A nanobody against the NTR domain of bovine metalloproteinase inhibitor 2

The starting design is a 118-residue nanobody (VHH): EVQLLESGGGEVQPGGSLRLSCAASGFTFSGSIMHWYRQAPGKQREWVSTINFFGLQSYAESVKGRFTISRDNAKNTLYLQMSSLRAEDTAVYYCARSSGYDYDEKVWGQGTLVTVKP

Its target is the NTR domain of metalloproteinase inhibitor 2 from Bos taurus: CSCSPVHPQQAFCNADIVIRAKAVNKKEVDSGNDIYGNPIKRIQYEIKQIKMFKGPDQDIEFIYTAPAAAVCGVSLDIGGKKEYLIAGKAEGNGNMHITLCDFIVPWDTLSATQKKSLNHRYQMGC

Here is the predicted structure of the unmutated complex.
């Protein structure tokens, strides 16, 4: 993937959706075909949203990503207690797409200052 | 000139631990997505782990729970902490940088050999 590093504040502003969530399941899905007729595969994560920081009123149910890190796919731990801050782009109807370029970190690695910024400063600074 | 130099490989007994380092120069390390790959004798090079510039870590299933990728942006250094090593972990380990081009070309180091023997 081709991406430019940005400060978390700018990453928040660029994202369509920013949530706190955990992944509860995943499966590989077909997302149509390319112009040559080859299947486009993605990983669909079923998530449980804990909090919405930026995005639509309705909870996000599914997150999509490429099938491997080599093609910018994101790997989330499933079925555990691990929660994530997840920023990404909207695909419509409560779905979002994420890549390794997006601001995604385990929730417990955020500092107290970063957690406060998610509720106030980041939202106000866009 | 982009340079990646792996170190820290060696011989270790099963169940042992090693920490690999990758010293980076010639690019903005803090803004790069960094990877570890490995190649066992007679096999294709395989992905081991990735860390993005926000610090999100990911791992191949074969190493999950045993290996930890990390980065020190102040030292321009990528690390792989390996524990609970097994014979199948024997390989040359390579550090890699995603180039940032649209086709996602990678730049590779020379590799460091890890051998797990009783």
């Amino acid at each position: 993937c081709s991406c430019s590093p940005v400060h978390p504040q700018q990453a928040f502003c660029n994202a369509d959706i920013v949530i706190r969530a955990k992944a509860v399941n995943k499966k590989e899905v077909d997302s149509g075909n390319d112009i040559y007729g080859n299947p486009i595969k993605r990983i669909q994560y079923e998530i449980k949203q804990i909090k919405m920081f930026k995005g639509p009123d309705q909870d996000i149910e599914f997150i999509y990503t490429a099938p491997a890190a080599a093609v910018c796919g994101v790997s989330l731990d499933i079925g555990g207690k691990k929660e994530y801050l997840i920023a990404g782009k909207a695909e419509g109807n409560g779905n979002m797409h994420i890549t390794l370029c997006d601001f995604i970190v385990p929730w417990d690695t955020l500092s107290a200052t970063q957690k406060k910024s998610l509720n106030h400063r980041y939202q106000m600074g866009c | 000139e982009v340079q990646l130099l792996e170190s820290g490989g060696g011989e270790v007994q099963p169940g042992g631990s090693l920490r690999l380092s990758c010293a980076a120069s010639g690019f903005t390390f803090s803004g790069s997505i960094m990877h570890w790959y490995r190649q066992a004798p007679g096999k294709q090079r395989e992905w081991v782990s990735t860390i993005n510039f926000f610090g999100l870590q990911s791992y191949a299933e074969s190493v999950k729970g045993r290996f930890t990728i990390s980065r020190d942006n102040a030292k321009n250094t990528l690390y792989l902490q390996m524990s609970s090593l097994r014979a199948e972990d024997t390989a040359v380990y390579y550090c890699a940088r995603s180039s940032g081009y649209d086709y996602d070309e990678k730049v590779w180091g020379q590799g460091t050999l890890v051998t797990v023997k009783p």

Residues are numbered sequentially along each chain, not by an antibody scheme. All structures and binding effects here are computed predictions rather than laboratory measurements.

The binder meets the target mainly through its CDR2 loop. Its Asn52 hydrogen-bonds to the backbone of target Leu100, and its Phe53 rests on target Cys3, Pro5 and Cys101. Binder Phe54 lies against target Asp102 and Phe103, while binder Leu56 reaches the target's strand residues Tyr84 and Ile104. Outside that loop, Ile33 of CDR1 meets target Leu100, and framework Trp47 meets target Ala69.

1. Y103G is flagged as probably binding slightly more tightly than the starting design, and is carried forward. In CDR3, Tyr103 has no steady contact with the target, and the glycine only grazes target Cys1 and Ala70. The aromatic ring appears dispensable, but such faint contacts do not explain the gain.

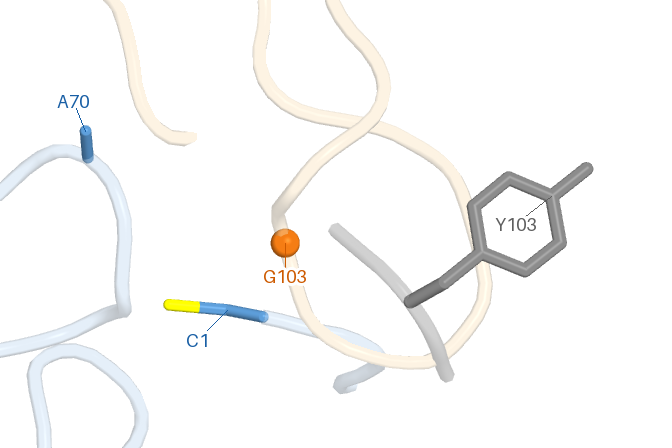
Y103G near target Cys1 and Ala70, with the old binder laid onto the new pose, the old side chain gray, the new residue orange and target residues blue. Here and below, any dashes link polar atoms that lie close in one sampled model; the text goes by what most predictions agree on, which may be fewer bonds.

2. Per the model, F54W with D102I probably leaves affinity unchanged, and neither is kept. Binder Trp54 retains target Phe103, spreads onto Val6, Pro8 and Ala11, and hydrogen-bonds to the target backbone at Cys101 and Asp102. Binder Ile102, like the aspartate, only brushes target Cys1. Binder Phe53, Tyr101 and Lys106 also gain contacts, so a broader interface need not rank higher.

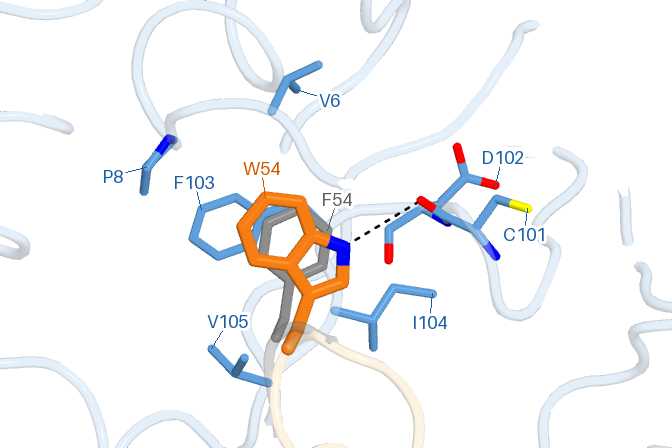
F54W with target Val6, Pro8 and Cys101 through Val105.

3. Following F53P and D104Y, the target is predicted to be bound far better than by the best design so far, and both are kept. Binder Pro53 holds target Cys3 but gives up Pro5 and Cys101. Binder Tyr104 packs against target Val71, which the aspartate hardly reached. The binder's Asn52 adds packing on target Leu100 and a hydrogen bond to the backbone of target Asp102, and its Phe54 gains target Ala11. Proline may shape CDR2 favorably, and tyrosine may cover a nonpolar patch, but their contributions cannot be separated.

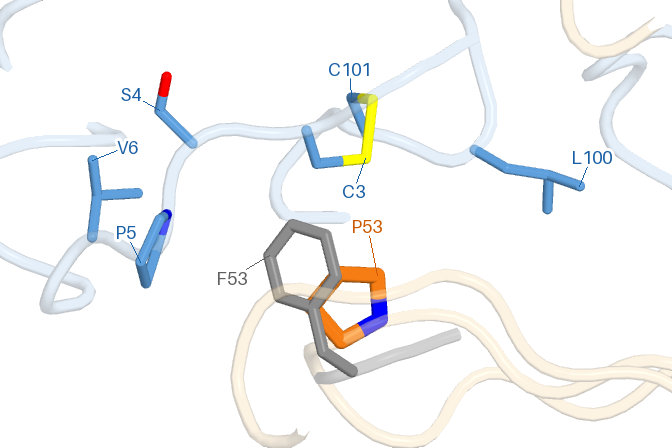
F53P with target Cys3 through Val6, Leu100 and Cys101.

4. The takeaway for S30V with D102I is that predicted binding holds steady, and both are set aside. Binder residue 30 skims target Pro5 as either serine or valine. Binder Ile102 turns glancing contacts into packing on target Val71 and a backbone-to-backbone hydrogen bond with target Cys1, without evident benefit.

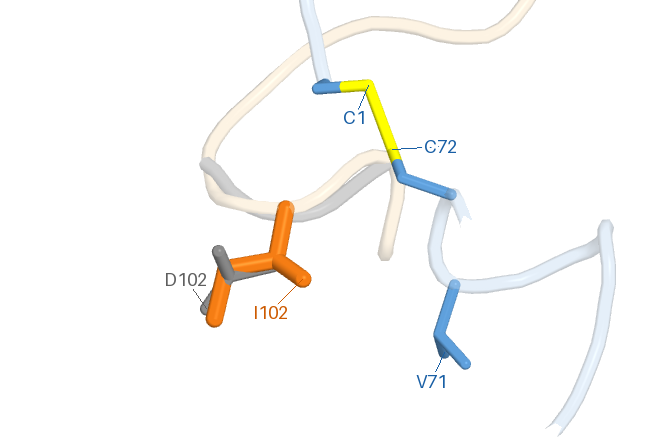
D102I with target Cys1, Val71 and Cys72.

5. The variant with Q57R and S58I shows essentially unchanged binding in the model and is not kept. Binder residue 57 has no steady target contact before or after. Binder Ile58 settles against target Ser75, which the serine only grazed. Among other shifts, binder Lys64 gains a salt bridge with target Asp77, while binder Leu56 loses target Pro106.

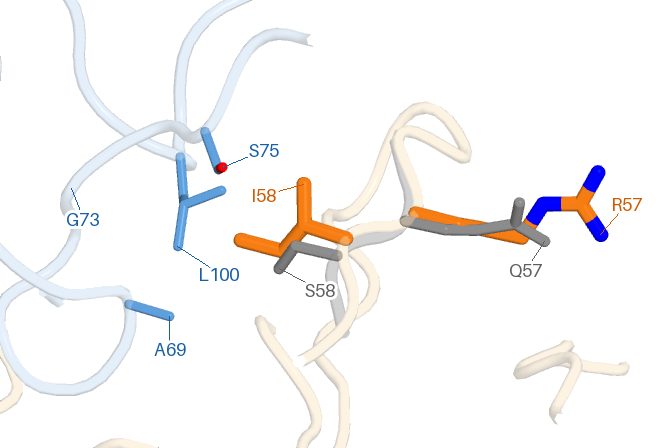
S58I and Q57R with target Ala69, Gly73, Ser75 and Leu100.

6. The variant with S58I alone is predicted to bind slightly more tightly than the best design so far, and replaces it. Binder Ile58 packs against target Ala69 and Ser75, although binder Leu56 again loses target Pro106. A larger nonpolar side chain probably fills space that serine leaves open. Q57R may have masked this small gain in the previous variant.

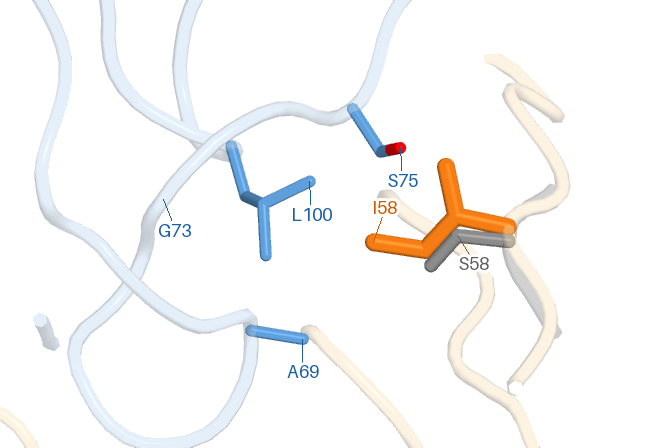
S58I with target Ala69, Gly73, Ser75 and Leu100.

7. I58L is flagged as probably indistinguishable from the best design so far, so isoleucine stays. The leucine keeps target Ser75 and trades Ala69 for Val74 and Leu100, while binder Phe54 loses target Pro8. This loop surface seems to accept either shape of medium aliphatic side chain.

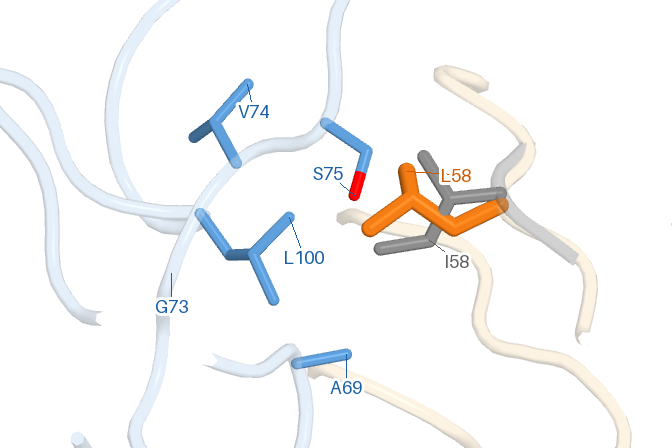
I58L with target Ala69, Gly73, Val74, Ser75 and Leu100.

8. Per the model, G31L probably lowers affinity, and it is dropped. Gly31 in CDR1 lightly touches target Cys3, whereas leucine lies against target Ser4 and Pro5. Binder Phe54 loses target Pro8, but that also happens with I58L at no apparent cost. The loop may need glycine's small size or backbone freedom; the contacts alone do not settle it.

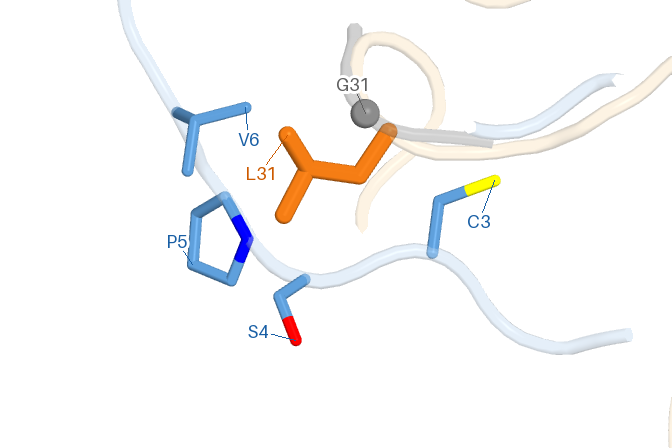
G31L with target Cys3, Ser4, Pro5 and Val6.

9. Following H35L, the target is expected to be bound less well than by the best design so far, so histidine stays. Binder His35 only brushes target Ala69, and leucine has no steady contact. However, binder Trp47 and Thr50 both lose Ala69, and binder Lys106 loses its hydrogen bond to the backbone of target Ala70. New hydrogen bonds from binder Ser98 and Tyr104 apparently do not compensate. The histidine may serve to position its neighbors.

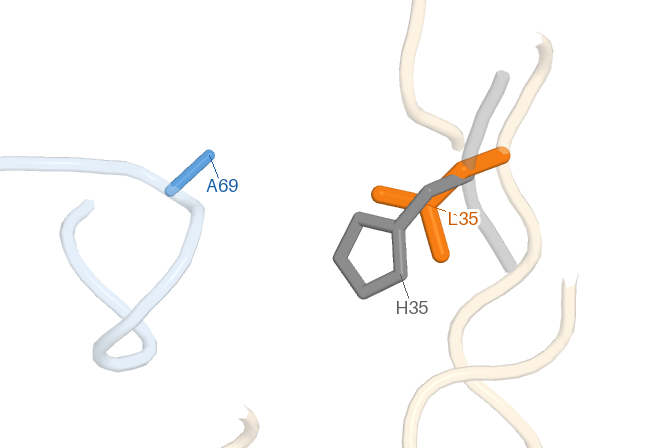
H35L with target Ala69.

10. For F54Y, the takeaway is that computed binding holds steady, and phenylalanine stays. Both rings lie on target Asp102 and Phe103. Tyrosine exchanges the target's helical Pro8 and Ala11 for Pro5 and a hydrogen bond to the Val6 backbone, which looks like an even trade.

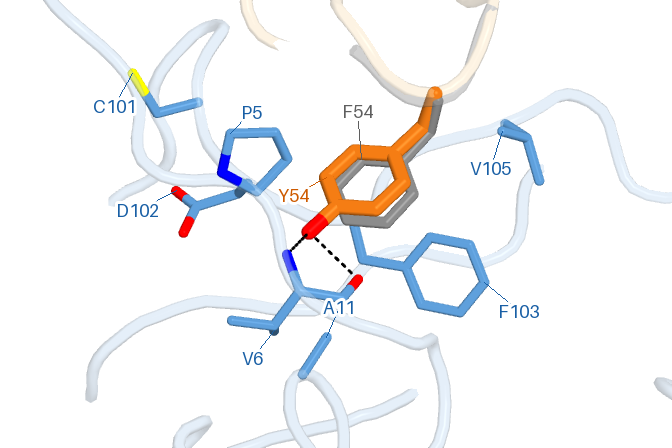
F54Y with target residues including Pro5, Val6, Ala11, Asp102 and Phe103.

11. The variant with P53I and F54V shows far poorer predicted binding and is dropped. Beforehand, binder Pro53 sits on target Cys3, and binder Phe54 on target Pro8, Ala11, Asp102 and Phe103. Afterward, the binder cannot be placed reliably, so no new contacts can be read. Losing proline's constraint, the aromatic surface or both could be responsible.

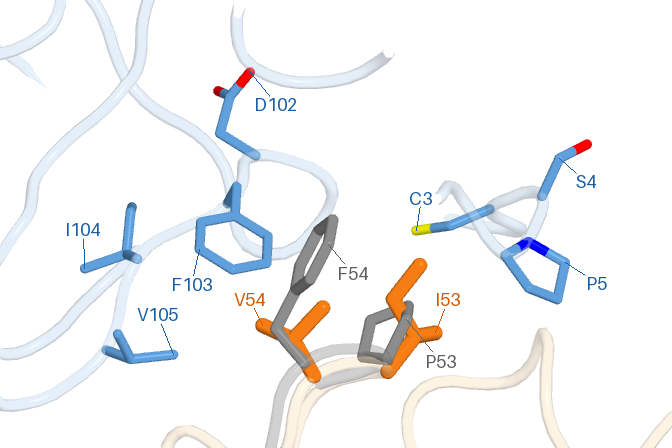
F54V and P53I with target Cys3 through Pro5 and Asp102 through Val105.

12. The I58W variant is predicted to bind far less tightly than the best design so far and is not kept. Binder Ile58 fits against target Ala69 and Ser75, but tryptophan yields no trustworthy arrangement of the complex. Since serine, isoleucine and leucine are all accommodated, the indole ring is probably too bulky.

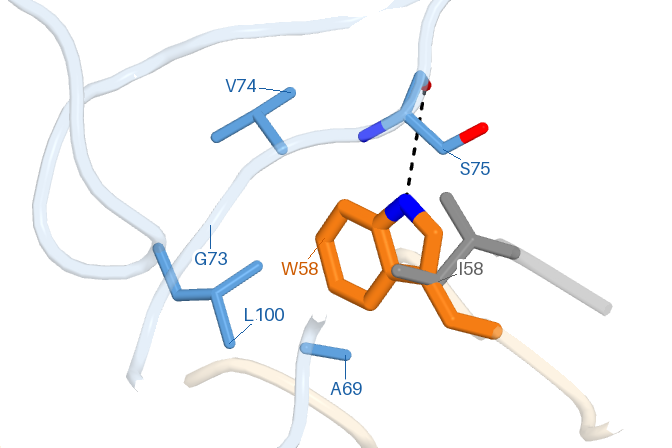
I58W with target Ala69, Gly73, Val74, Ser75 and Leu100.

13. Per the model, P53L with G100Q probably lowers affinity, and neither is kept. Binder Leu53 retains target Cys3 and adds Cys101, while binder Gln100 packs against target Ser2, which glycine only skimmed. Elsewhere, binder Thr50, Phe54 and Lys106 lose their contacts with target Ala69, Pro8 and Ala70, respectively. Either larger side chain might shift how the binder sits.

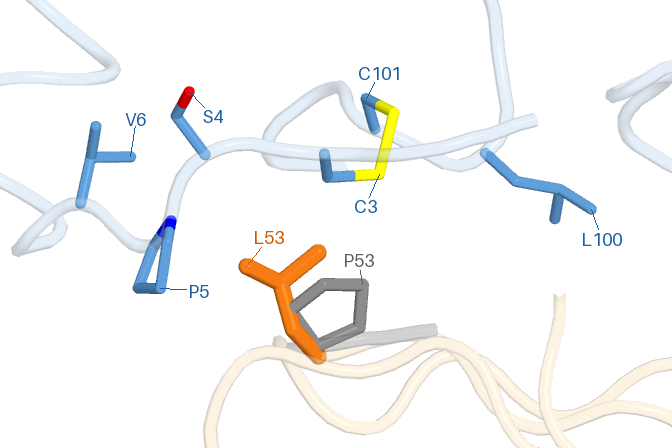
P53L with target Cys3 through Val6, Leu100 and Cys101.

14. Following I33V, the target is predicted to be bound slightly better than by the best design so far, and valine is carried forward. Shorter by one carbon, binder Val33 keeps target Leu100 and lets go of target Cys3. Trimming the side chain may ease crowding near the target's N-terminus, though no new contact accounts for the gain.

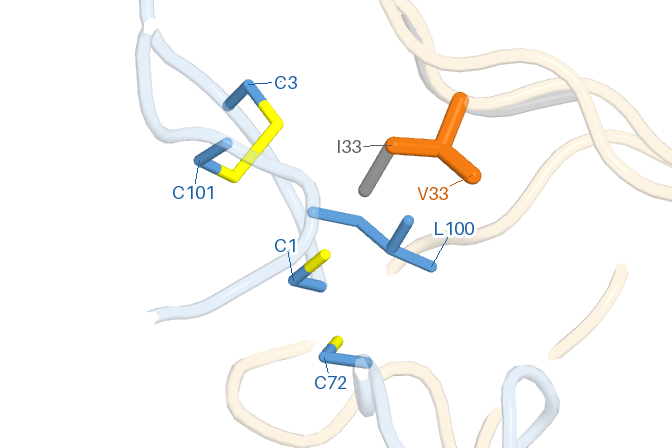
I33V with target Cys1, Cys3, Cys72, Leu100 and Cys101.

15. The takeaway for F54Y, now alongside binder Val33, is that modelled binding again holds steady, and it is not kept. Tyrosine retains target Asp102 and Phe103 and swaps Pro8 and Ala11 for the hydrogen bond to the Val6 backbone. Binder Thr28 and Thr50 lose target Pro5 and Ala69, respectively. The added hydroxyl seems to offer no net advantage.

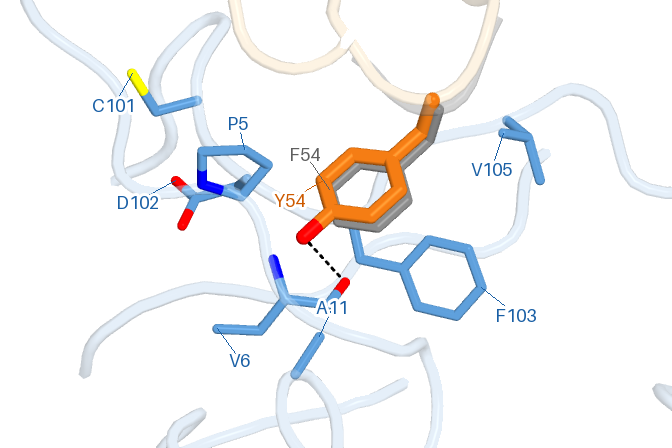
F54Y with target residues including Val6, Ala11, Asp102 and Phe103.

16. G103R is flagged as probably binding on a par with the best design so far, so glycine stays. The glycine grazes target Cys1, Ala70 and Cys72, and arginine grazes only Ala70. Binder Val33 and Ser98 gain target Cys1, while binder Lys106 loses its bond to target Ala70. Tolerance of arginine suggests that size alone does not explain the earlier result with Y103G.

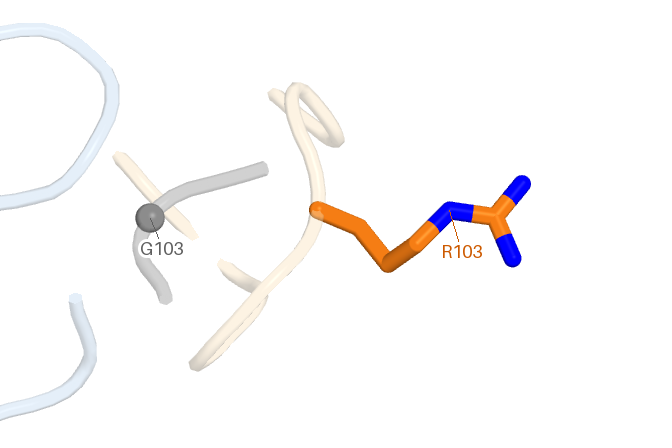
G103R, with the old binder laid onto the new pose and no target residue close enough to draw.

17. Per the model, D102S probably does not alter affinity, and aspartate stays. Both side chains only skirt target Cys1, Ala70, Val71 and Cys72, and binder Ser98 gains packing on Cys1. Together with the variants carrying D102I, this suggests that the binder's negative charge here matters little.

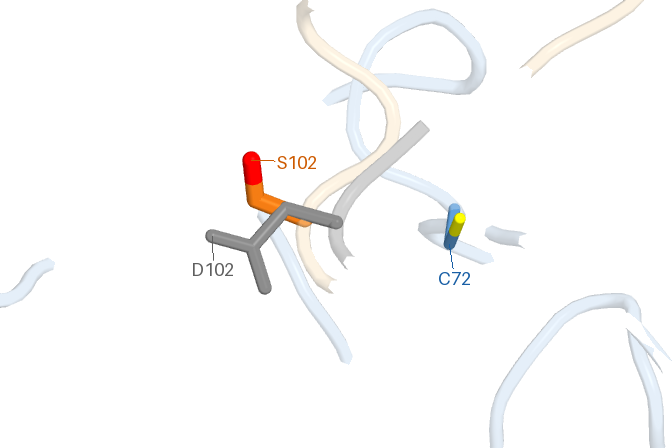
D102S with target Cys72.

18. The L56M variant is predicted to bind less tightly than the best design so far and is dropped. Methionine meets the same target residues as leucine, namely Tyr84, Ile104 and Pro106. Binder Ser99 gains a backbone hydrogen bond with target Ser2, and binder Lys106 loses its bond to target Ala70. The contacts offer no clear cause, but branched leucine may fit this patch better than the more flexible methionine.

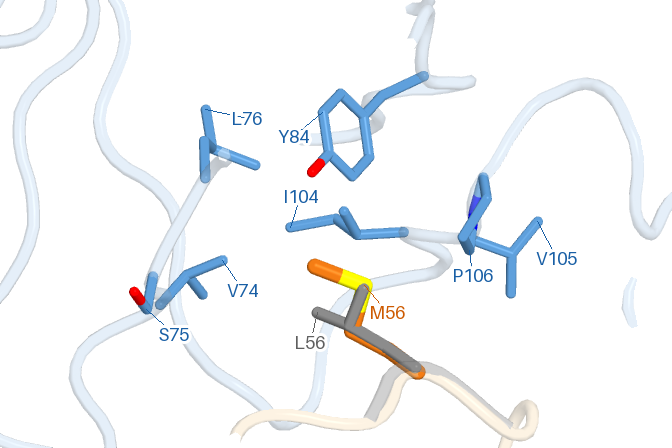
L56M with target residues including Tyr84, Ile104 and Pro106.

The best design overall carries I33V, F53P, S58I, Y103G and D104Y, and is predicted to bind far better than the start, with a confidently modelled interface: EVQLLESGGGEVQPGGSLRLSCAASGFTFSGSVMHWYRQAPGKQREWVSTINPFGLQIYAESVKGRFTISRDNAKNTLYLQMSSLRAEDTAVYYCARSSGYDGYEKVWGQGTLVTVKP

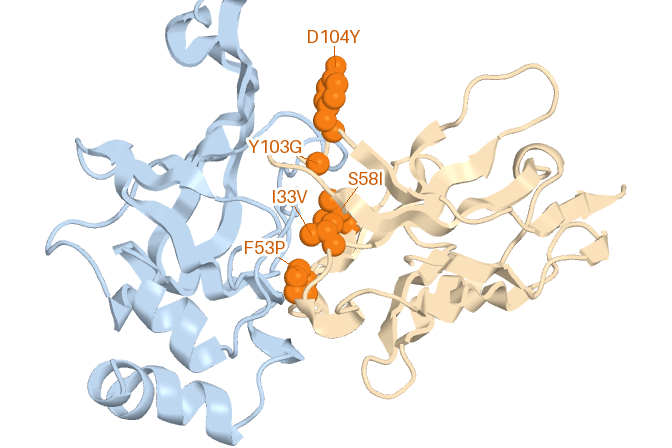
The whole final complex, with the target pale blue, the binder pale orange and side chains that differ from the start as orange spheres.

The predictions favor a largely nonpolar interface centered on CDR2, with hydrogen bonds directed at the target's backbone. Binder position 54 suits an aromatic ring over target Asp102 and Phe103. Position 56 prefers leucine to methionine on the target's strands, and position 58 suits isoleucine or leucine beside target Ser75. At binder position 33, valine is slightly preferred to isoleucine against target Leu100. Binder Pro53 and Tyr104, on target Cys3 and Val71, bring the largest predicted gain and are best kept as a pair.

Around this core, binder Asn52 bonds to the target backbone at Leu100 and Asp102, binder Gly100 at target Ser2, and binder Lys106 at target Ala70. The binder's Trp47 and Thr50 cover target Ala69, apparently supported by binder His35. Binder positions 102 and 103 are comparatively tolerant.

The predictions disfavor tryptophan at binder position 58, leucine at 31 or 35, and the pairs P53I with F54V and P53L with G100Q. Added contacts alone are a poor guide on this target, where the modelled results favor side chains that fit without unsettling their neighbors.